A phenylalanine on a strand of the DNA-binding protein HU-beta lies among leucines, with charged side chains farther out. This surface is the target for a 64-residue helical minibinder.

Target sequence: MTKQELMERITETMKIRYERAVSKVDVAAFLESFGDVATTELRAGCEALLPGLGKLAVKQTQPRLGRNPKTGEALEIAGRRAPKFAASKLLKDALQ

Starting binder: SKELVMLAMFIAVTIATKLSPESGEKAEKLEKKYKKKLDKDDDDKDDLKTLLAFFEAMNAAMDS

Predicted complex (target, then binder):
């Protein structure tokens, strides 16, 4: 299934299931907007919900102490931010 | 359903890309791999297993 096919199926589902006519352009804009809002939440230290499936969070690697090899002074090695998915109980239960 | 799995993978890739180009590149490669597997799945349970495997692979790739 391609991205275009996915958007077409969402448009059809909105019309048939929810009796709401939406364009593929609107669906594409929604998906991008969802990504923007979710990214903002993740950067703020919040979680981004994937309804029915789970959530995305940012895993912050802890800063750790190292040493400047030239001076011997303590040097903080910066942590990094990475997305992490946590599956919902509903998804995990469906697989048992 | 394949639609739900595709949507979840697409959203995950979109978010990873917005966080950093490195995260996005890793997620896109995994999305391509797991889309091929999803196309071969025959039922909803296999579709969900593919999604879970994608998220586990994505978590591992982001930790590296």
């Amino acid at each position: 299934m391609t991205k275009q096919e996915l958007m077409e199926r969402i448009t059809e589902t909105m019309k048939i299931r929810y009796e709401r006519a939406v364009s593929k352009v609107d669906v594409a804009a929604f998906l991008e907007s969802f990504g923007d809002v979710a990214t903002t939440e993740l950067r703020a230290g919040c979680e981004a919900l994937l309804p029915g499936l789970g959530k995305l969070a940012v895993k912050q690697t802890q800063p750790r102490l190292g040493r400047n090899p030239k001076t011997g002074e303590a040097l903080e090695i910066a942590g990094r931010r990475a997305p992490k998915f946590a599956a919902s109980k509903l998804l995990k239960d469906a697989l048992q | 359903s394949k639609e739900l799995v595709m949507l979840a993978m697409f959203i995950a890739v979109t978010i990873a890309t917005k966080l950093s180009p490195e995260s996005g590149e890793k997620a896109e490669k995994l999305e391509k791999k797991y889309k091929k597997k999803l196309d071969k799945d025959d039922d909803d349970k296999d579709d969900l297993k593919t999604l879970l495997a994608f998220f586990e692979a994505m978590n591992a790739a982001m930790d590296s």

All structures and outcomes here are computed, with binding predicted from a model's score for the interface and never measured. Every substitution is in the binder, and each variant is compared with the parent, the best design so far.

## Four scattered positions

What do A16L, K35N, L51I and S64G do together? The set is predicted to be beneficial and becomes the parent. In helix 1, L16 packs against target P83, which alanine only grazed, and in helix 2, N35 gains a hydrogen bond to the target's M1 backbone. These gains may outweigh the loss of position 51's contact with target L53 and position 64's hydrogen bond to target R80.

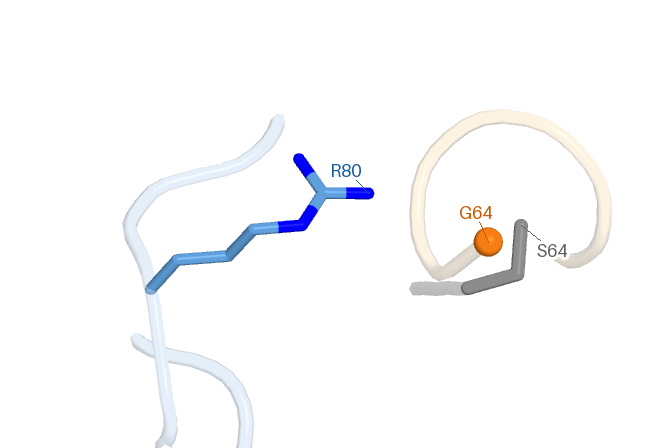
S64G beside target R80, with the old side chain gray, the new one orange and target residues blue. These views use one predicted model apiece and draw its polar contacts as dashes; the description keeps to bonds found in a majority of the models.

## Helices 1 and 3

How does a variant with A8D, L16Q, L52I and F55L fare? It is far inferior by the score, with no reliable binding mode. In the parent, L16 meets target P83, L52 meets target L95, and F55 lies against target L50 and F85. Reshaping these nonpolar contacts while placing a charge near target L53 could all contribute.

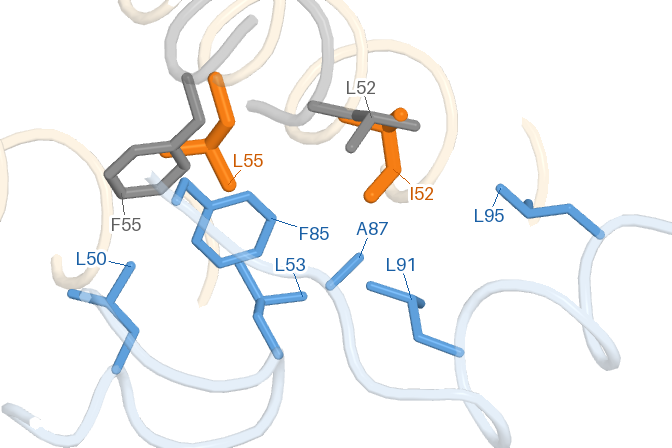
L52I and F55L with target L50, L53, F85, A87, L91 and L95.

## Serine and glutamate

What follows from I15S and L48E? The pair is predicted to be harmful, and its placement is uncertain. I15 packed against target A38 and L56, and L48 against target L91 and L95. Polar replacements probably suit these oily patches poorly.

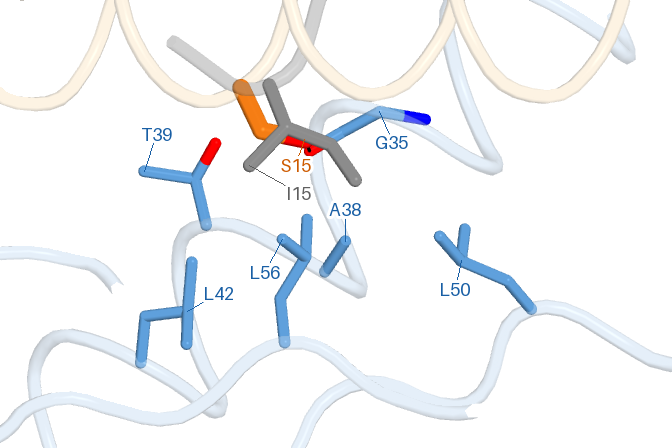
I15S with target G35, A38, T39, L42, L50 and L56.

## Three aromatic rings

What about L16Y, K49V, L52Y and M58F? The predicted effect is neutral, so the parent stays. Y16 adds target L56, V49 settles against target L95, Y52 adds target A87, and F58 reaches target P83. Binder L48 meanwhile loses target L95, so the rings seem to fit without a net gain.

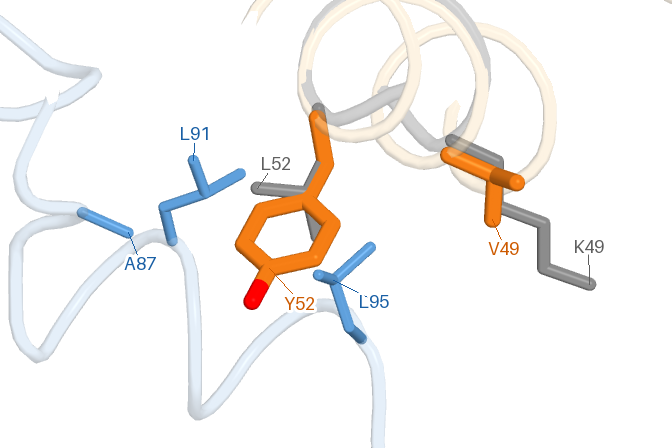
L52Y and K49V with target A87, L91 and L95.

## The end of helix 1

What happens with I15V and L19R? They are predicted to be strongly deleterious, leaving no dependable model of the complex. Valine shortens the side chain facing target A38 and L56. Arginine replaces a leucine lying against target T39, L42, R43 and P83, plausibly bringing like charges together.

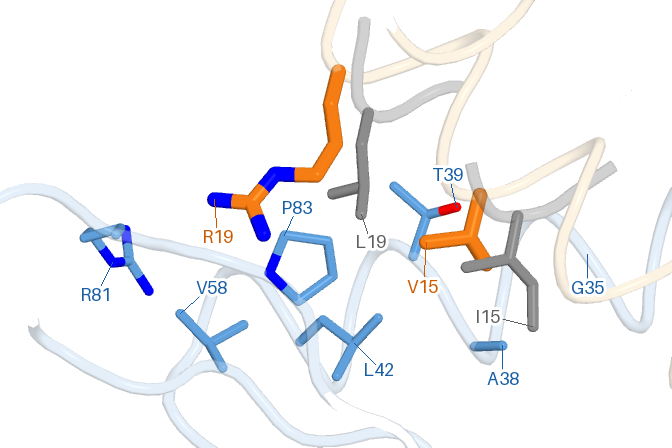
L19R and I15V with target G35, A38, T39, L42, V58, R81 and P83.

## Glutamate and proline

How do L16E and D39P compare with the parent? They are inferior by the score, and the binder's position is unresolved. Glutamate puts a charge where leucine covered target P83. Proline removes the aspartate that hydrogen-bonded to the target's M1 backbone and may distort helix 2.

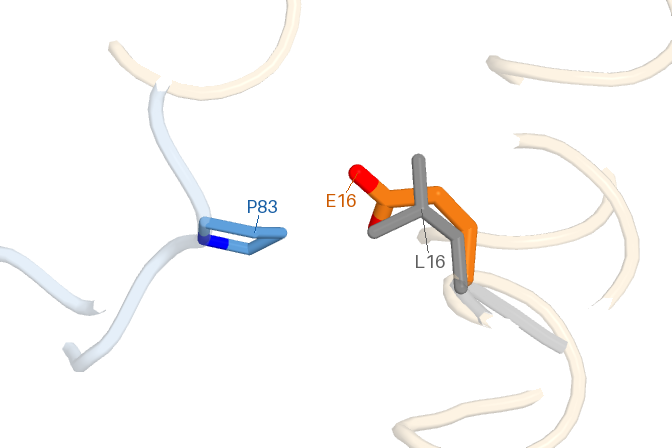
L16E beside target P83.

## Positions 15 and 52

What comes of I15Q with L52M? The prediction is very harmful, with no trustworthy arrangement of the chains. Methionine keeps a nonpolar group for target L95, whereas glutamine offers an amide to target A38 and L56. All three replacements of I15 accompany losses, which suggests isoleucine fits well, though none is tested alone.

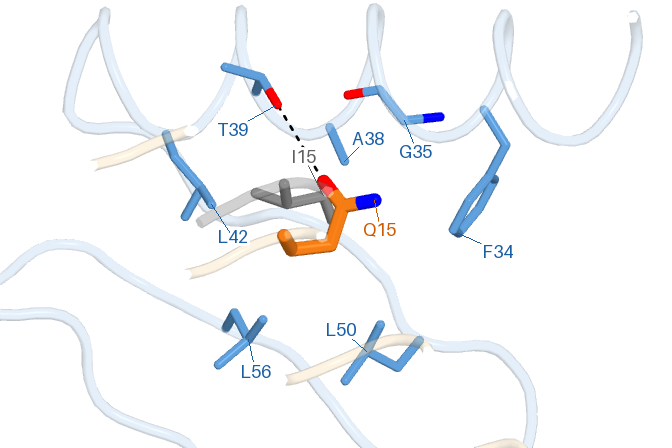
I15Q with target F34, G35, A38, T39, L42, L50 and L56.

## Positions 14 and 64

Do T14I and G64Y change the picture? They are predicted to be harmless but no help, and are not kept. I14 packs against target L31, which threonine only brushed, while binder F10 trades target T2 and L6 for L31. Y64, like glycine, hardly meets target R80.

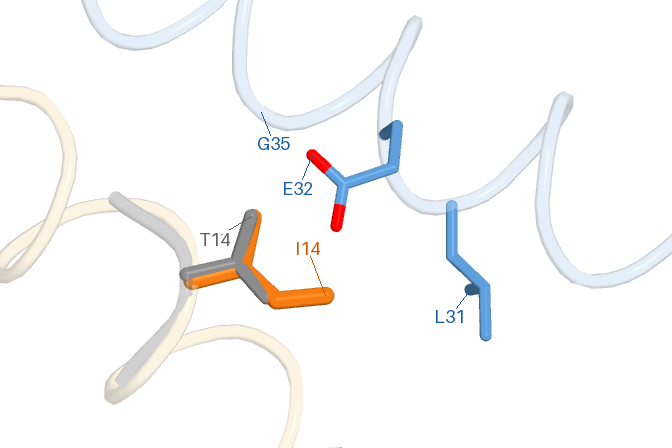
T14I with target L31, E32 and G35.

## Positions 6 and 59

What is the effect of M6E and N59G? The variant scores as far inferior and cannot be placed reliably. M6 covered target M1 and L6, while N59 packed and hydrogen-bonded along target K84 and F85. Glycine removes that side chain and probably loosens helix 3.

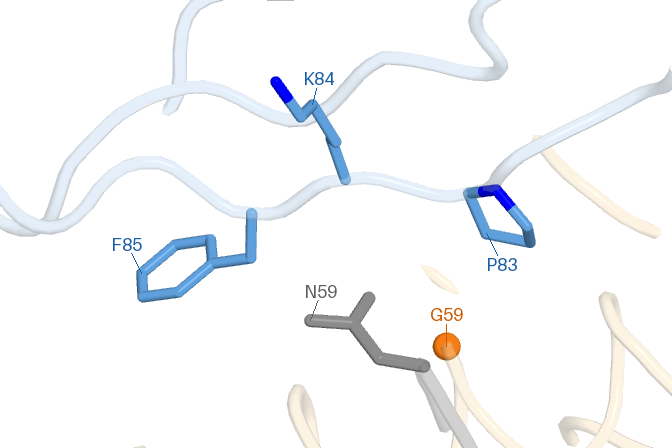
N59G with target P83, K84 and F85.

## The two termini

How do E3D and G64S perform? This pair is predicted to be helpful and is carried forward. The shorter D3 keeps the salt bridge to target R9 and contact with target L6 but stops packing against R9. The restored S64 only skims target R80, so the contacts do not explain the gain.

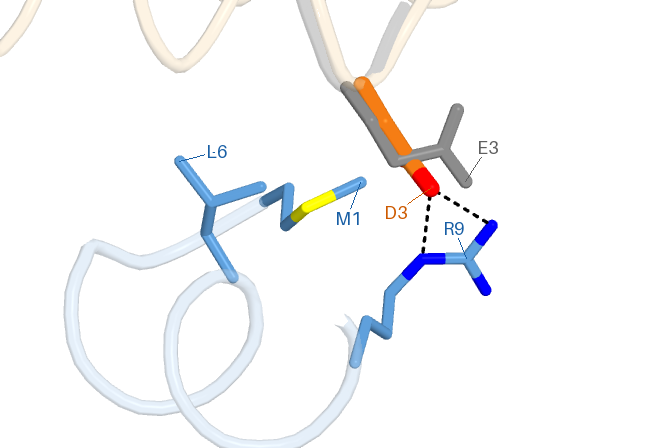
E3D with target M1, L6 and R9.

## Helix 1 and the following loop

What do T14E and S20M bring? The variant is superior by the score and becomes the parent. E14 forms a salt bridge with target K3 that threonine could not, although it also approaches the like charge of target E32. M20 packs against target P83, where serine had no stable contact. Either gain could be responsible.

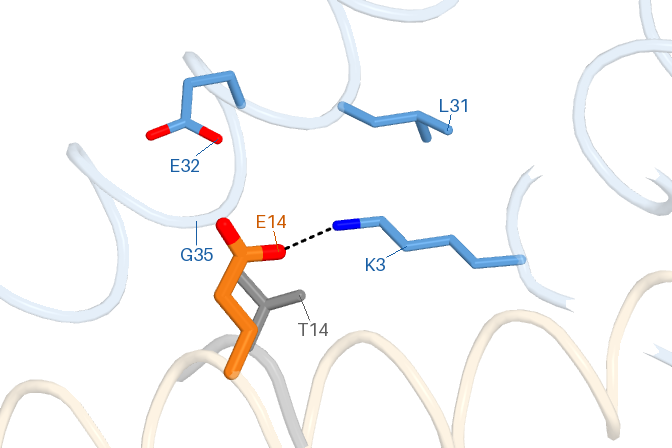
T14E with target K3, L31, E32 and G35.

## Around the charged residues

What results from L7Q, E14Y, K18R and D63Q? A severely deleterious effect is predicted, with no credible binding mode. L7 packed against target L6 and L31, and E14 and D63 paired with target K3 and K84, respectively. Arginine keeps the charge that K18 offered target E32 and D36 but changes its shape. The loss of two charge pairs and a nonpolar contact may be the cause.

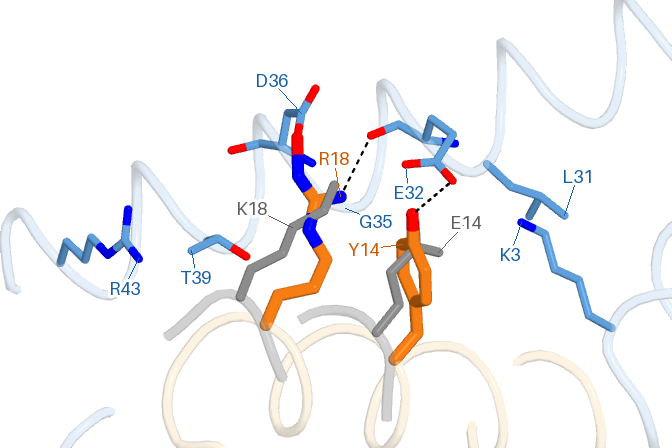
K18R and E14Y with target K3, L31, E32, G35, D36, T39 and R43.

## Positions 11 and 62

Where do I11T and M62F leave the design? They are predicted to be harmful. T11 still meets target F34, though with less nonpolar surface, and F62 keeps target P83 but loses K84. Binder I15 also loses target L56, and binder K18 its bridge to target E32, suggesting a subtle shift of helix 1.

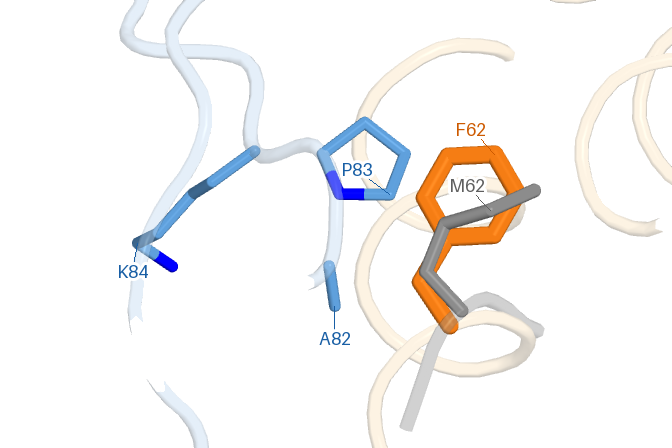
M62F with target A82, P83 and K84.

## Mostly helix 1

What if L7P, F10R, I11V and N59D are combined? The score is far inferior, and the docking is uncertain. Proline probably disrupts the helix facing target L6 and L31, while arginine replaces a ring lying against target T2, K3 and L6. The contacts of I11 with target F34 and N59 with target K84 and F85 are also at stake.

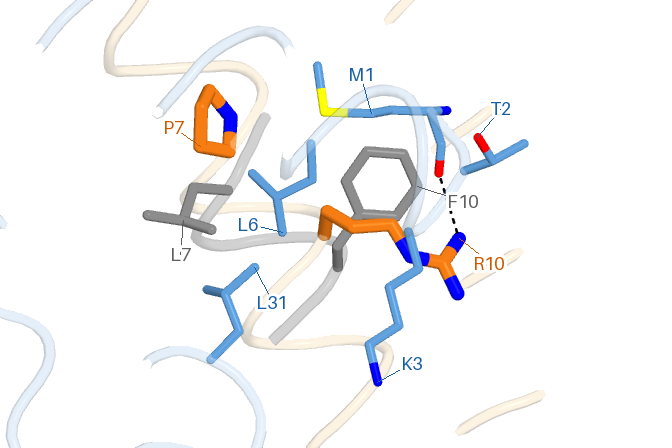
F10R and L7P with target M1, T2, K3, L6 and L31.

## Near the target's arginines

How does the binder respond to D3E, M6E, L19I and M62F? The set is predicted to be highly deleterious. E3 and E6 both form salt bridges with target R9, and I19 adds target R43. However, positions 3 and 6 both leave target L6, F62 loses target K84, and binder E14 loses target K3. An extra salt bridge apparently cannot make up for these losses.

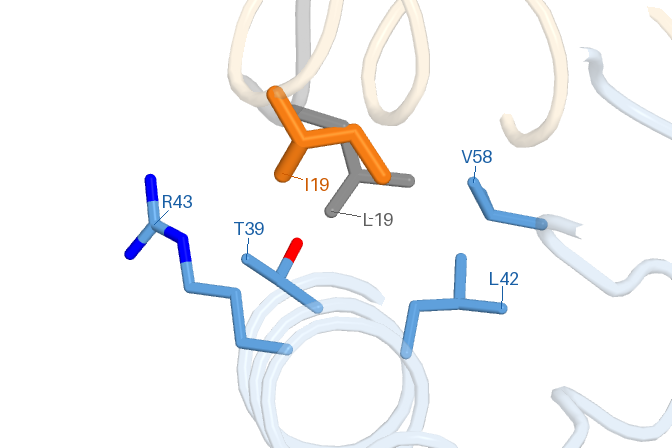
L19I with target T39, L42, R43 and V58.

## Two phenylalanines

What do F10S and F55A do? The pair is predicted to be very harmful, and no reliable complex emerges. F10 covered target T2, K3 and L6, and F55 covered target L50 and F85. Such small replacements likely leave gaps at both patches.

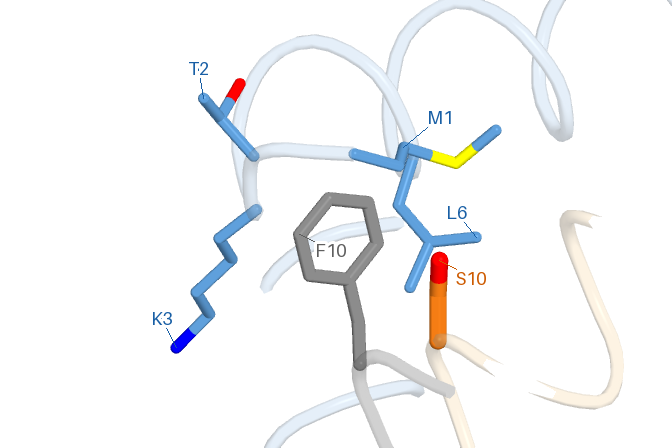
F10S with target M1, T2, K3 and L6.

## Histidine and glutamine

How do A8H and S64Q fare? They are predicted to be neutral, and the parent stands. Alanine scarcely reached target L53, whereas H8 packs against target L50 and L53 and hydrogen-bonds to the target's P51 backbone. Q64 keeps serine's backbone bond to target R80. Burying histidine's polar ring may offset its new contacts.

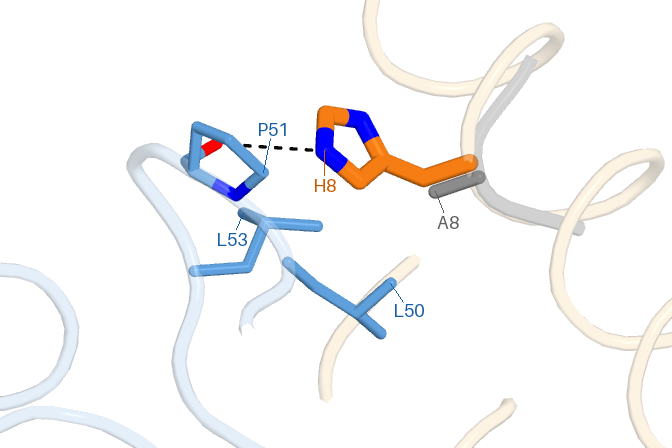
A8H with target L50, P51 and L53.

## Tyrosine and arginine

What is the outcome of M6Y and K49R? They are predicted to be beneficial and pass into the parent. Y6 retains target M1 but gives up L6, and R49 has less contact with target L95 than lysine did. Nothing in these contacts accounts for the improvement.

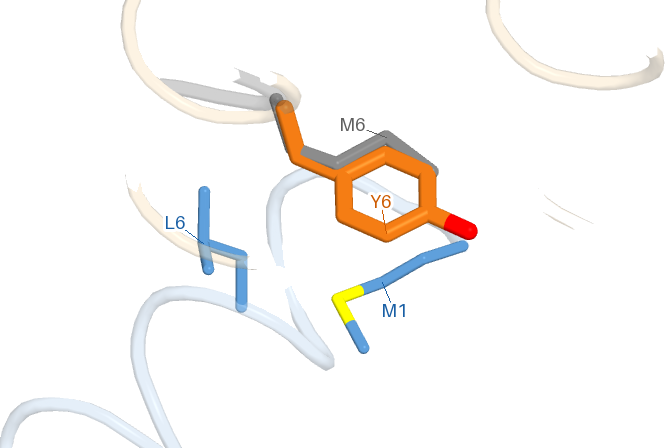
M6Y with target M1 and L6.

## Across both interface helices

What happens with A8V, E14Y, N59Q and M62F? This variant is inferior by the score. V8 gains target L50 and L53, and Y14 lies along target E32, G35 and D36, hydrogen-bonding to D36 but giving up the bridge to K3. Q59 stops packing against target F85, F62 loses target R80 and K84, and binder K18 loses target E32. The new packing seems a poor exchange for those interactions.

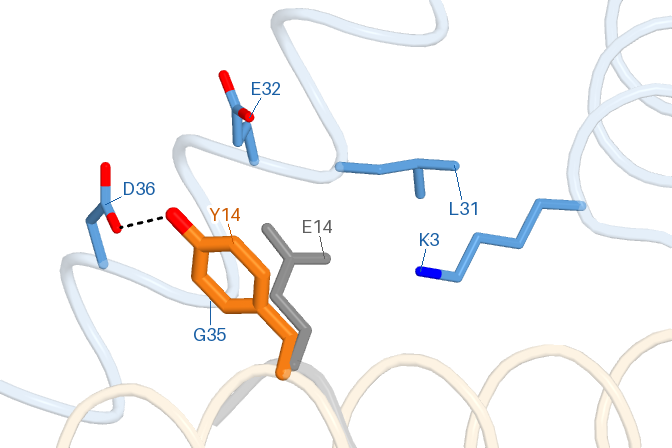
E14Y with target K3, L31, E32, G35 and D36.

## What the predictions favor

The best design is the variant that introduces M6Y and K49R, and it also carries E3D, T14E, A16L, S20M, K35N and L51I. It is far superior to the start by the score, with a confidently predicted interface.

Final binder: SKDLVYLAMFIAVEILTKLMPESGEKAEKLEKKYNKKLDKDDDDKDDLRTILAFFEAMNAAMDS

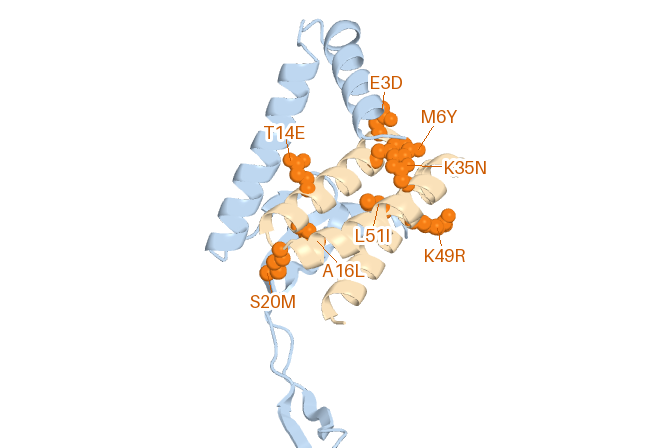
The final complex, with the target pale blue, the binder pale orange and side chains that differ from the start as orange spheres.

The predictions favor a broad nonpolar face. On binder helix 1, L7 and F10 cover target L6, I11 meets target F34, I15 meets target A38 and L56, and L19 meets target L42. Binder L16, M20 and M62 surround target P83. On helix 3, L48 and L52 cover target L91 and L95, and the ring of F55 meets target L50 and F85.

Around that face, they favor acids at binder positions 3, 14 and 63 for target R9, K3 and K84, respectively, a lysine at 18 for target E32 and D36, and an asparagine at 59 for the target's F85 backbone.

They disfavor shrinking the central hydrophobic residues or making them polar, placing proline or glycine within the helices, and using phenylalanine at 62. Since every variant combines substitutions, each of these preferences remains an inference.